# Reading a minibinder interface on a deoxynucleoside kinase domain

The binder covers a surface of helices, strand residues and adjoining loops on its target, a deoxynucleoside kinase domain-containing protein from Bacteroidota.

Target sequence: MYPKHIAIAGNIGAGKTRLTGELSVALGWEASLEEPEKNAFTELFYADMQRWGFTMQISFLYSRIKKLKEIRLGKQSVVQDRTLYEDIYVFAQNLRNMGLMLPQEYDCYKNLFLEVHSVVKPPDLLIYLRAPVDVLLGRIRRRNRPFEEGVQPEYLAHLNVLYEEWIAQYELGPVMICEVNSVGYMDAQEEIAEVVAGVMEHLS

Starting binder, 72 residues: HKSQVRRNYERYMREHGDKLTEQERNLVRGYEVLLQELDDEEVEAILRRILASDATPEPVKRFIRRAFFGEN

Predicted starting complex, target first:
């Protein structure tokens, strides 16, 4: 079997890390994690979004390019947590809409994204974790990451709108949508199990 | 609060951790990722669900049984 690439998309708190871990175990595939807490600009961004928004976006795009290069070299199948499409269509777009990224910064970022996009292959399957804002916030508060302490429902709602707009126009490959309606693991277990089973069916 | 599954895993890694295949290393990494989000009992439930699924590849099931459940 040739190396395959599954990508997982979803708002902050949607459960991408857990699903990445589950698929990595079930398939024996490499997990490619976002790990925002290890990015040098994450804490700076949440302390001053206007000052650091562009810089953080560039830092994540750089990390994404590195991971995509590794995937394209075809060494092994990968489950990837987050996508470059989210970087532009959701996160950068939202910073632009909120006035937290200058028009010049956004234009520069978009042009860089377009150059990267022209030379990368889309994932073989995109999994989108769709969740209501109250579920997302409950999950964020439960995991208690310090840099997410200030995340507000309105911010999550803005991102959710952009996620739905992006997913509605996504035509680069098959999409599997997982409805996430529970804050706790045990309540969500059947939802996630159905996603994992559907992924395994897709690959066979 | 450390489960028997986690104790089995730690023992297995002491004895075999330097001889894992690439797929086995990926699987171990996935288990460690799950522990970032979930407690031992929740991760055990996930491992048992993966074992029970007909869709799970047999080499994955075999490794899970050996590393986490003490089987040969």

Binder helix 2 lies along the target helix spanning T17 to L27, reaching target Q76 at one end and target R145 at the other. Binder helix 3 and the following loop extend toward target Y185, A193 and M200. The structures and binding effects, however believable, are computed rather than measured.

Each variant alters the working design, the best binder so far, which is initially the starting sequence.

## Along helix 2

Would you expect E37→Y to push the binder's affinity up or down?

Prediction: Down, by a wide margin. Binder E37 rests against target T17 and forms a salt bridge with target R145. Tyrosine still reaches both but offers the arginine only a neutral hydrogen bond, so the lost charge pairing is the likely cost.

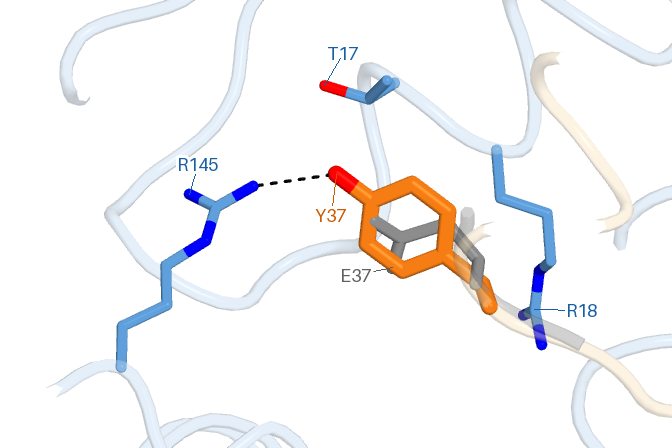
E37→Y beside target T17, R18 and R145, with the old side chain gray, the new one orange and target residues blue. These views use one predicted model apiece and draw its polar contacts as dashes; the description keeps to bonds found in a majority of the models.

In which direction does L27→V push binding?

Prediction: Upward. Both side chains lie against target V25. Elsewhere, binder R49 shifts from target A193 to Q189, and binder V60 leaves target A26. The smaller valine may fit more comfortably, but these contacts do not clearly explain the gain. V27 joins the working design.

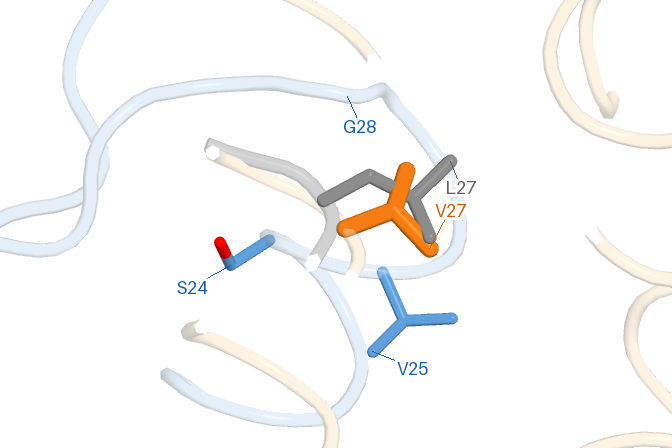
L27→V beside target S24, V25 and G28.

Is it true that Q23→R with E37→Y would leave binding unaffected?

Prediction: No, binding would drop. Binder R23 stays against target G28 and adds a hydrogen bond to the backbone of target L27. Binder Y37 again replaces the salt bridge with a hydrogen bond and also loses touch with target R18, probably outweighing any benefit.

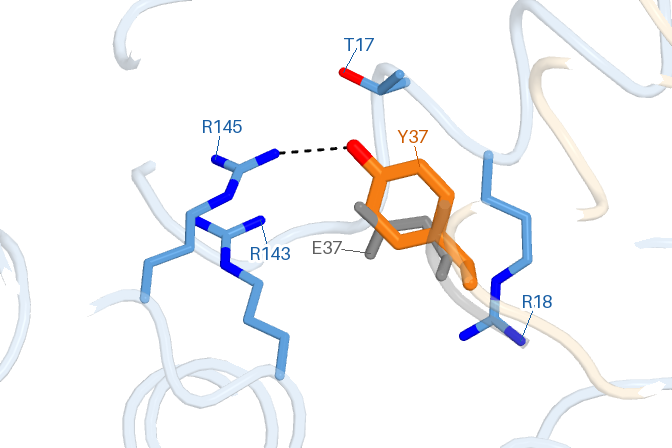
E37→Y beside target T17, R18, R143 and R145.

Is the N26→F variant going to bind the target worse?

Prediction: Yes, worse. Phenylalanine keeps the backbone hydrogen bond to target S24 and still covers target G28, W29 and E30. Its ring cannot reproduce asparagine's hydrogen bonds to target Q76 and the target G28 backbone, and losing both plausibly explains the decline.

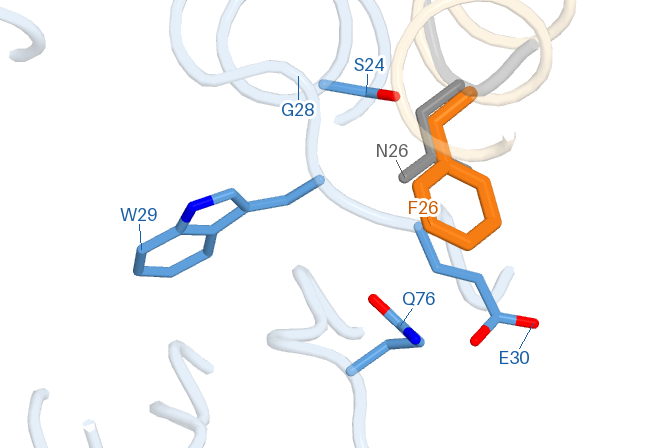
N26→F beside target S24, G28, W29, E30 and Q76.

Evaluate L34→P: better binder, worse binder, or equivalent?

Prediction: A far worse binder. Binder L34 sits mid-interface against target R18, G21 and E22. The variant cannot be placed reliably on the target, so its contacts are unknown. Proline lacks the backbone amide hydrogen that a helix uses and may distort helix 2.

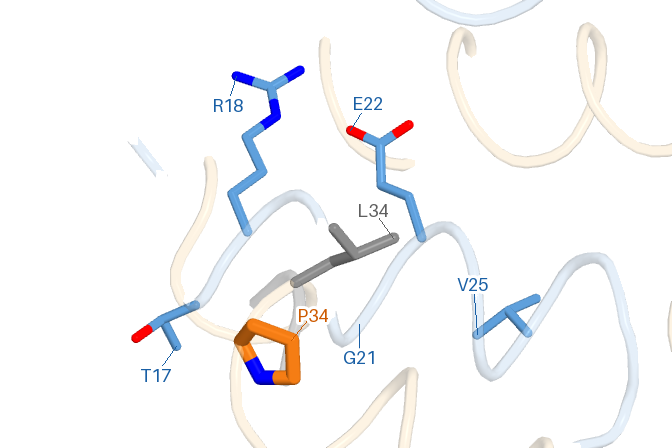
L34→P with target T17, R18, G21, E22 and V25.

Can the Q23→E variant out-bind the working design?

Prediction: No, it ties. Glutamate leans on target G28 just as glutamine does, suggesting that this spot tolerates a negative charge. The working design keeps Q23.

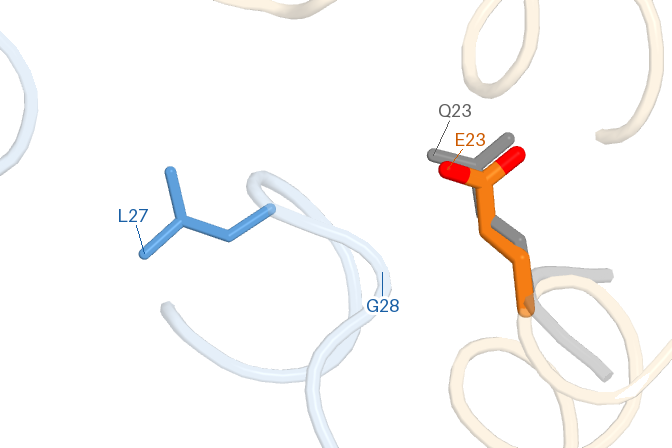
Q23→E beside target L27 and G28.

## Where helices 2 and 3 flank the target helix

In your opinion, does L34→K with R49→Y move affinity up or down?

Prediction: Sharply down. In the working design, L34 meets the target helix and R49, on helix 3, touches target Q189. No dependable bound arrangement emerges for the variant. A lysine near target R18 could be repelled, but neither substitution is tested alone.

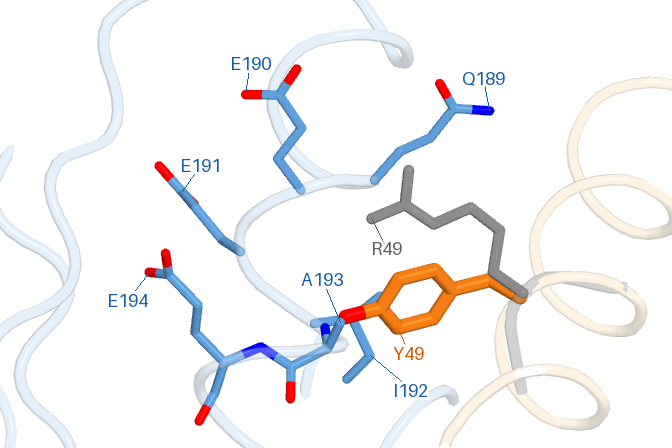
R49→Y, with the variant overlaid on the earlier design's pose, beside target Q189 through E194.

Which way do L38→I and I50→K together push binding?

Prediction: Steeply downward. In the binder loop, I38 keeps the contact with target R18 but loses target Y185. On helix 3, K50 stays on target A26 and gains a salt bridge with target E22, yet gives up target V25. The new charge pair apparently cannot repay the lost nonpolar contacts, though either substitution could be responsible.

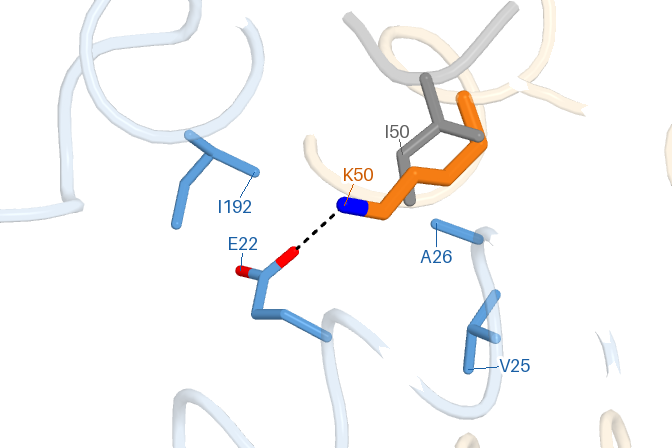
I50→K beside target E22, V25, A26 and I192.

Is it true that L34→I would leave binding unaffected?

Prediction: Yes, essentially unaffected. Isoleucine, similarly sized and nonpolar, meets the same target residues, R18, G21 and E22. Binder T56 gains a hydrogen bond to the target A26 backbone, while binder E37 slips off target T17. The working design retains L34.

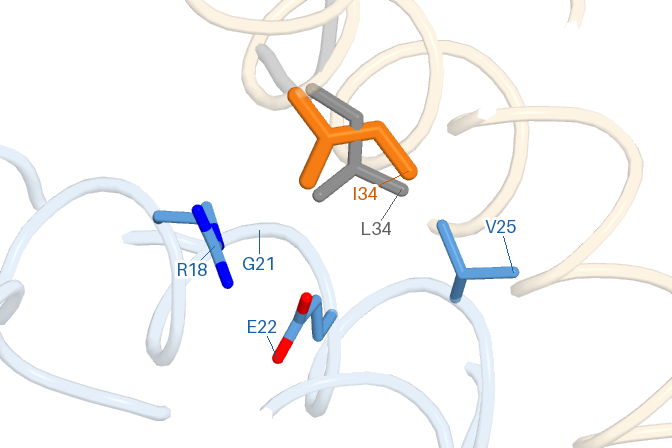
L34→I beside target R18, G21, E22 and V25.

Is the variant with L34→Y and E37→Q going to bind worse?

Prediction: Yes, much worse. Tyrosine leaves target R18 and E22, stays on G21 and reaches target T17, T20, A31 and L33. Binder Q37 holds no lasting contact, and binder N26 loses its backbone hydrogen bond to target S24. The bulky ring may displace the helix just as its salt bridge disappears.

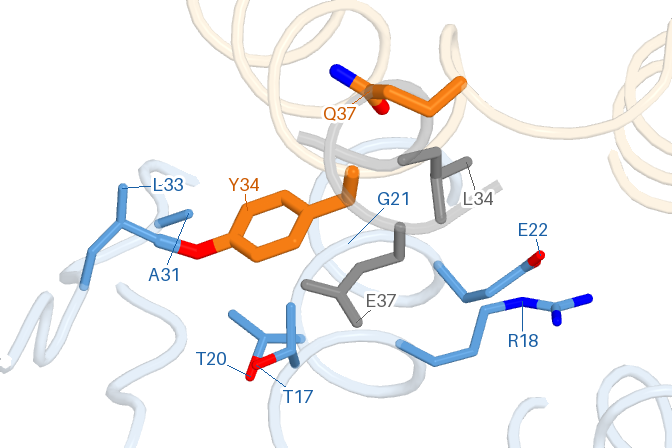
L34→Y and E37→Q beside target T17, R18, T20, G21, E22, A31 and L33.

Evaluate L34→M with E37→A: better, worse, or equivalent?

Prediction: A worse binder. Methionine keeps target G21 and E22 but trades target R18 for V25. Alanine touches only target R18, losing T17 and the salt bridge to R145. That loss fits the other position 37 results, although methionine may contribute.

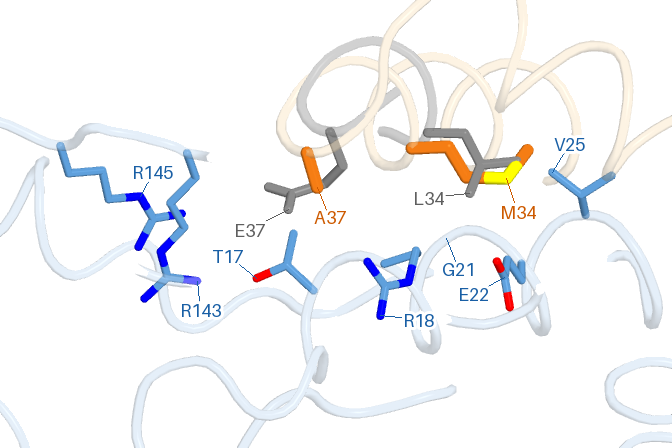
L34→M and E37→A beside target T17, R18, G21, E22, V25, R143 and R145.

## Around target V25 and the target's C-terminal helix

Can the variant with V27→A and A55→N out-bind the working design?

Prediction: No, it falls short. Binder A27 only grazes target S24 and V25, although binder I64 now meets that valine. In the binder loop, A55 contacts target V196, A197 and M200, whereas the polar N55 keeps only M200. Thinner nonpolar contact at either site could explain the drop.

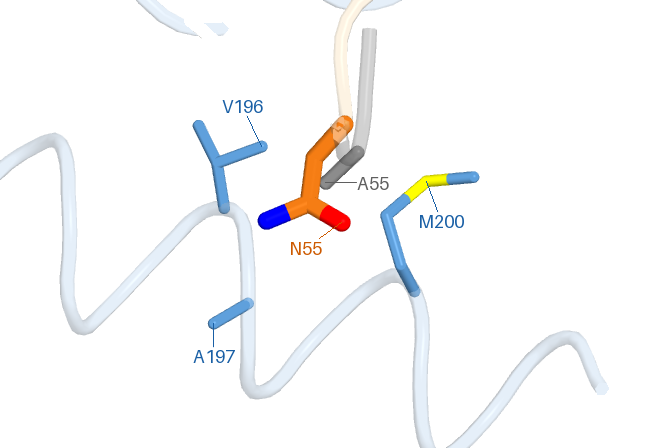
A55→N beside target V196, A197 and M200.

What is your view: does Y31→N with I64→V push affinity up or down?

Prediction: Down. Binder Y31, on helix 2, and I64, on helix 4, each merely brush target V25. N31 still does, while V64 has no consistent contact. Binder R49 also comes near the like charge of target R18. Repulsion or altered packing within the binder might matter, but the direct contacts explain little.

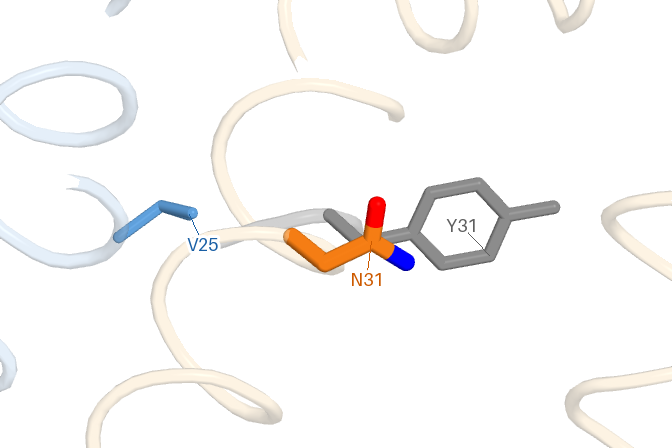
Y31→N beside target V25.

In which direction does V33→I with R49→D push binding?

Prediction: Upward. On helix 2, I33 covers the same target T17, G21 and L33 as valine, with one more carbon. Binder D49 gives up arginine's contact with target Q189 and only skims target Y185, I192 and A193, while binder S53 settles against A193. Fuller packing or less positive charge near target R18 could help, but the effects cannot be separated. Both substitutions enter the working design.

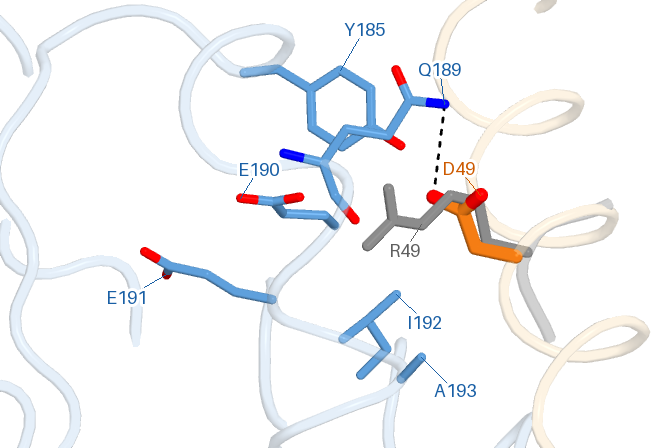
R49→D beside target Y185 and Q189 through A193.

## The edge near target Q76

Is it true that the binder substitution E22→Y would leave binding unaffected?

Prediction: Yes, essentially unchanged. Tyrosine, early in helix 2, stays against target Q76 and adds a hydrogen bond to target E30. Binder N26 meanwhile loses its hydrogen bond to Q76, so gain and loss may cancel. The working design keeps its glutamate.

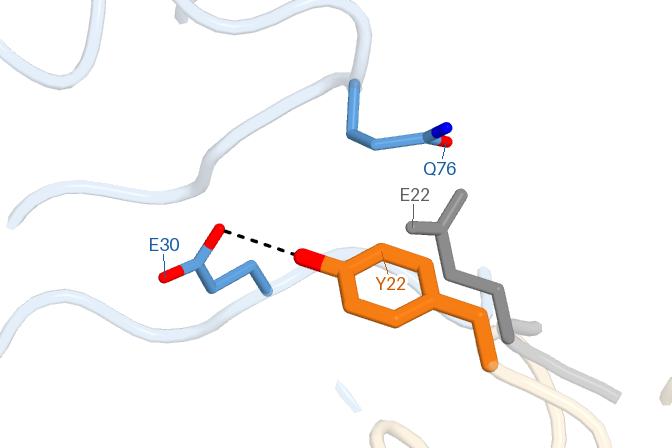
Binder E22→Y beside target E30 and Q76.

Is the variant with N26→H and D49→E going to bind worse?

Prediction: No, about equally. Histidine preserves asparagine's contacts, including the hydrogen bond to target Q76, except for the bond to the target G28 backbone. The longer E49 rests against target I192 and A193 and hydrogen bonds to their backbone. These changes may be small or may offset each other, and neither is carried forward.

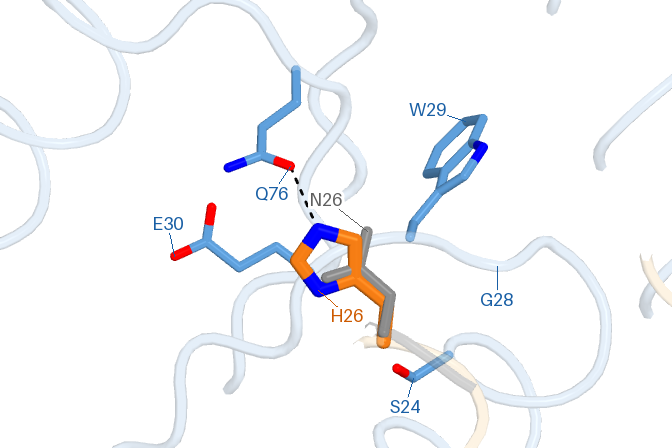
N26→H beside target S24, G28, W29, E30 and Q76.

## The whole interface

The best design overall carries L27→V, V33→I and R49→D. It is predicted to bind better than the starting design, with a confidently modelled interface.

Final sequence: HKSQVRRNYERYMREHGDKLTEQERNVVRGYEILLQELDDEEVEAILRDILASDATPEPVKRFIRRAFFGEN

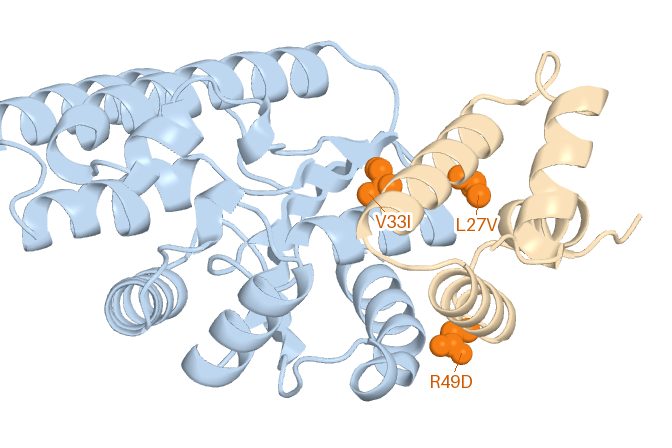
The final complex, with the target pale blue, the binder pale orange and side chains that differ from the start as orange spheres.

Along the central target helix, the predictions favor aliphatic binder side chains: valine at 27, leucine or isoleucine at 34, and isoleucine at 33, whose gain appears only together with aspartate at 49. They also favor keeping binder L38, I50 and A55, along with Y31 and I64, although that evidence comes from paired substitutions.

At the ends of helix 2, the predictions favor glutamate at 37 to pair with target R145, and a hydrogen-bonding side chain such as asparagine at 26. Binder positions 22 and 23 appear more forgiving. The predictions argue against removing the charge at 37, or placing phenylalanine at 26 or proline at 34. With less certainty, they also discourage lysine or tyrosine at 34 and lysine at 50.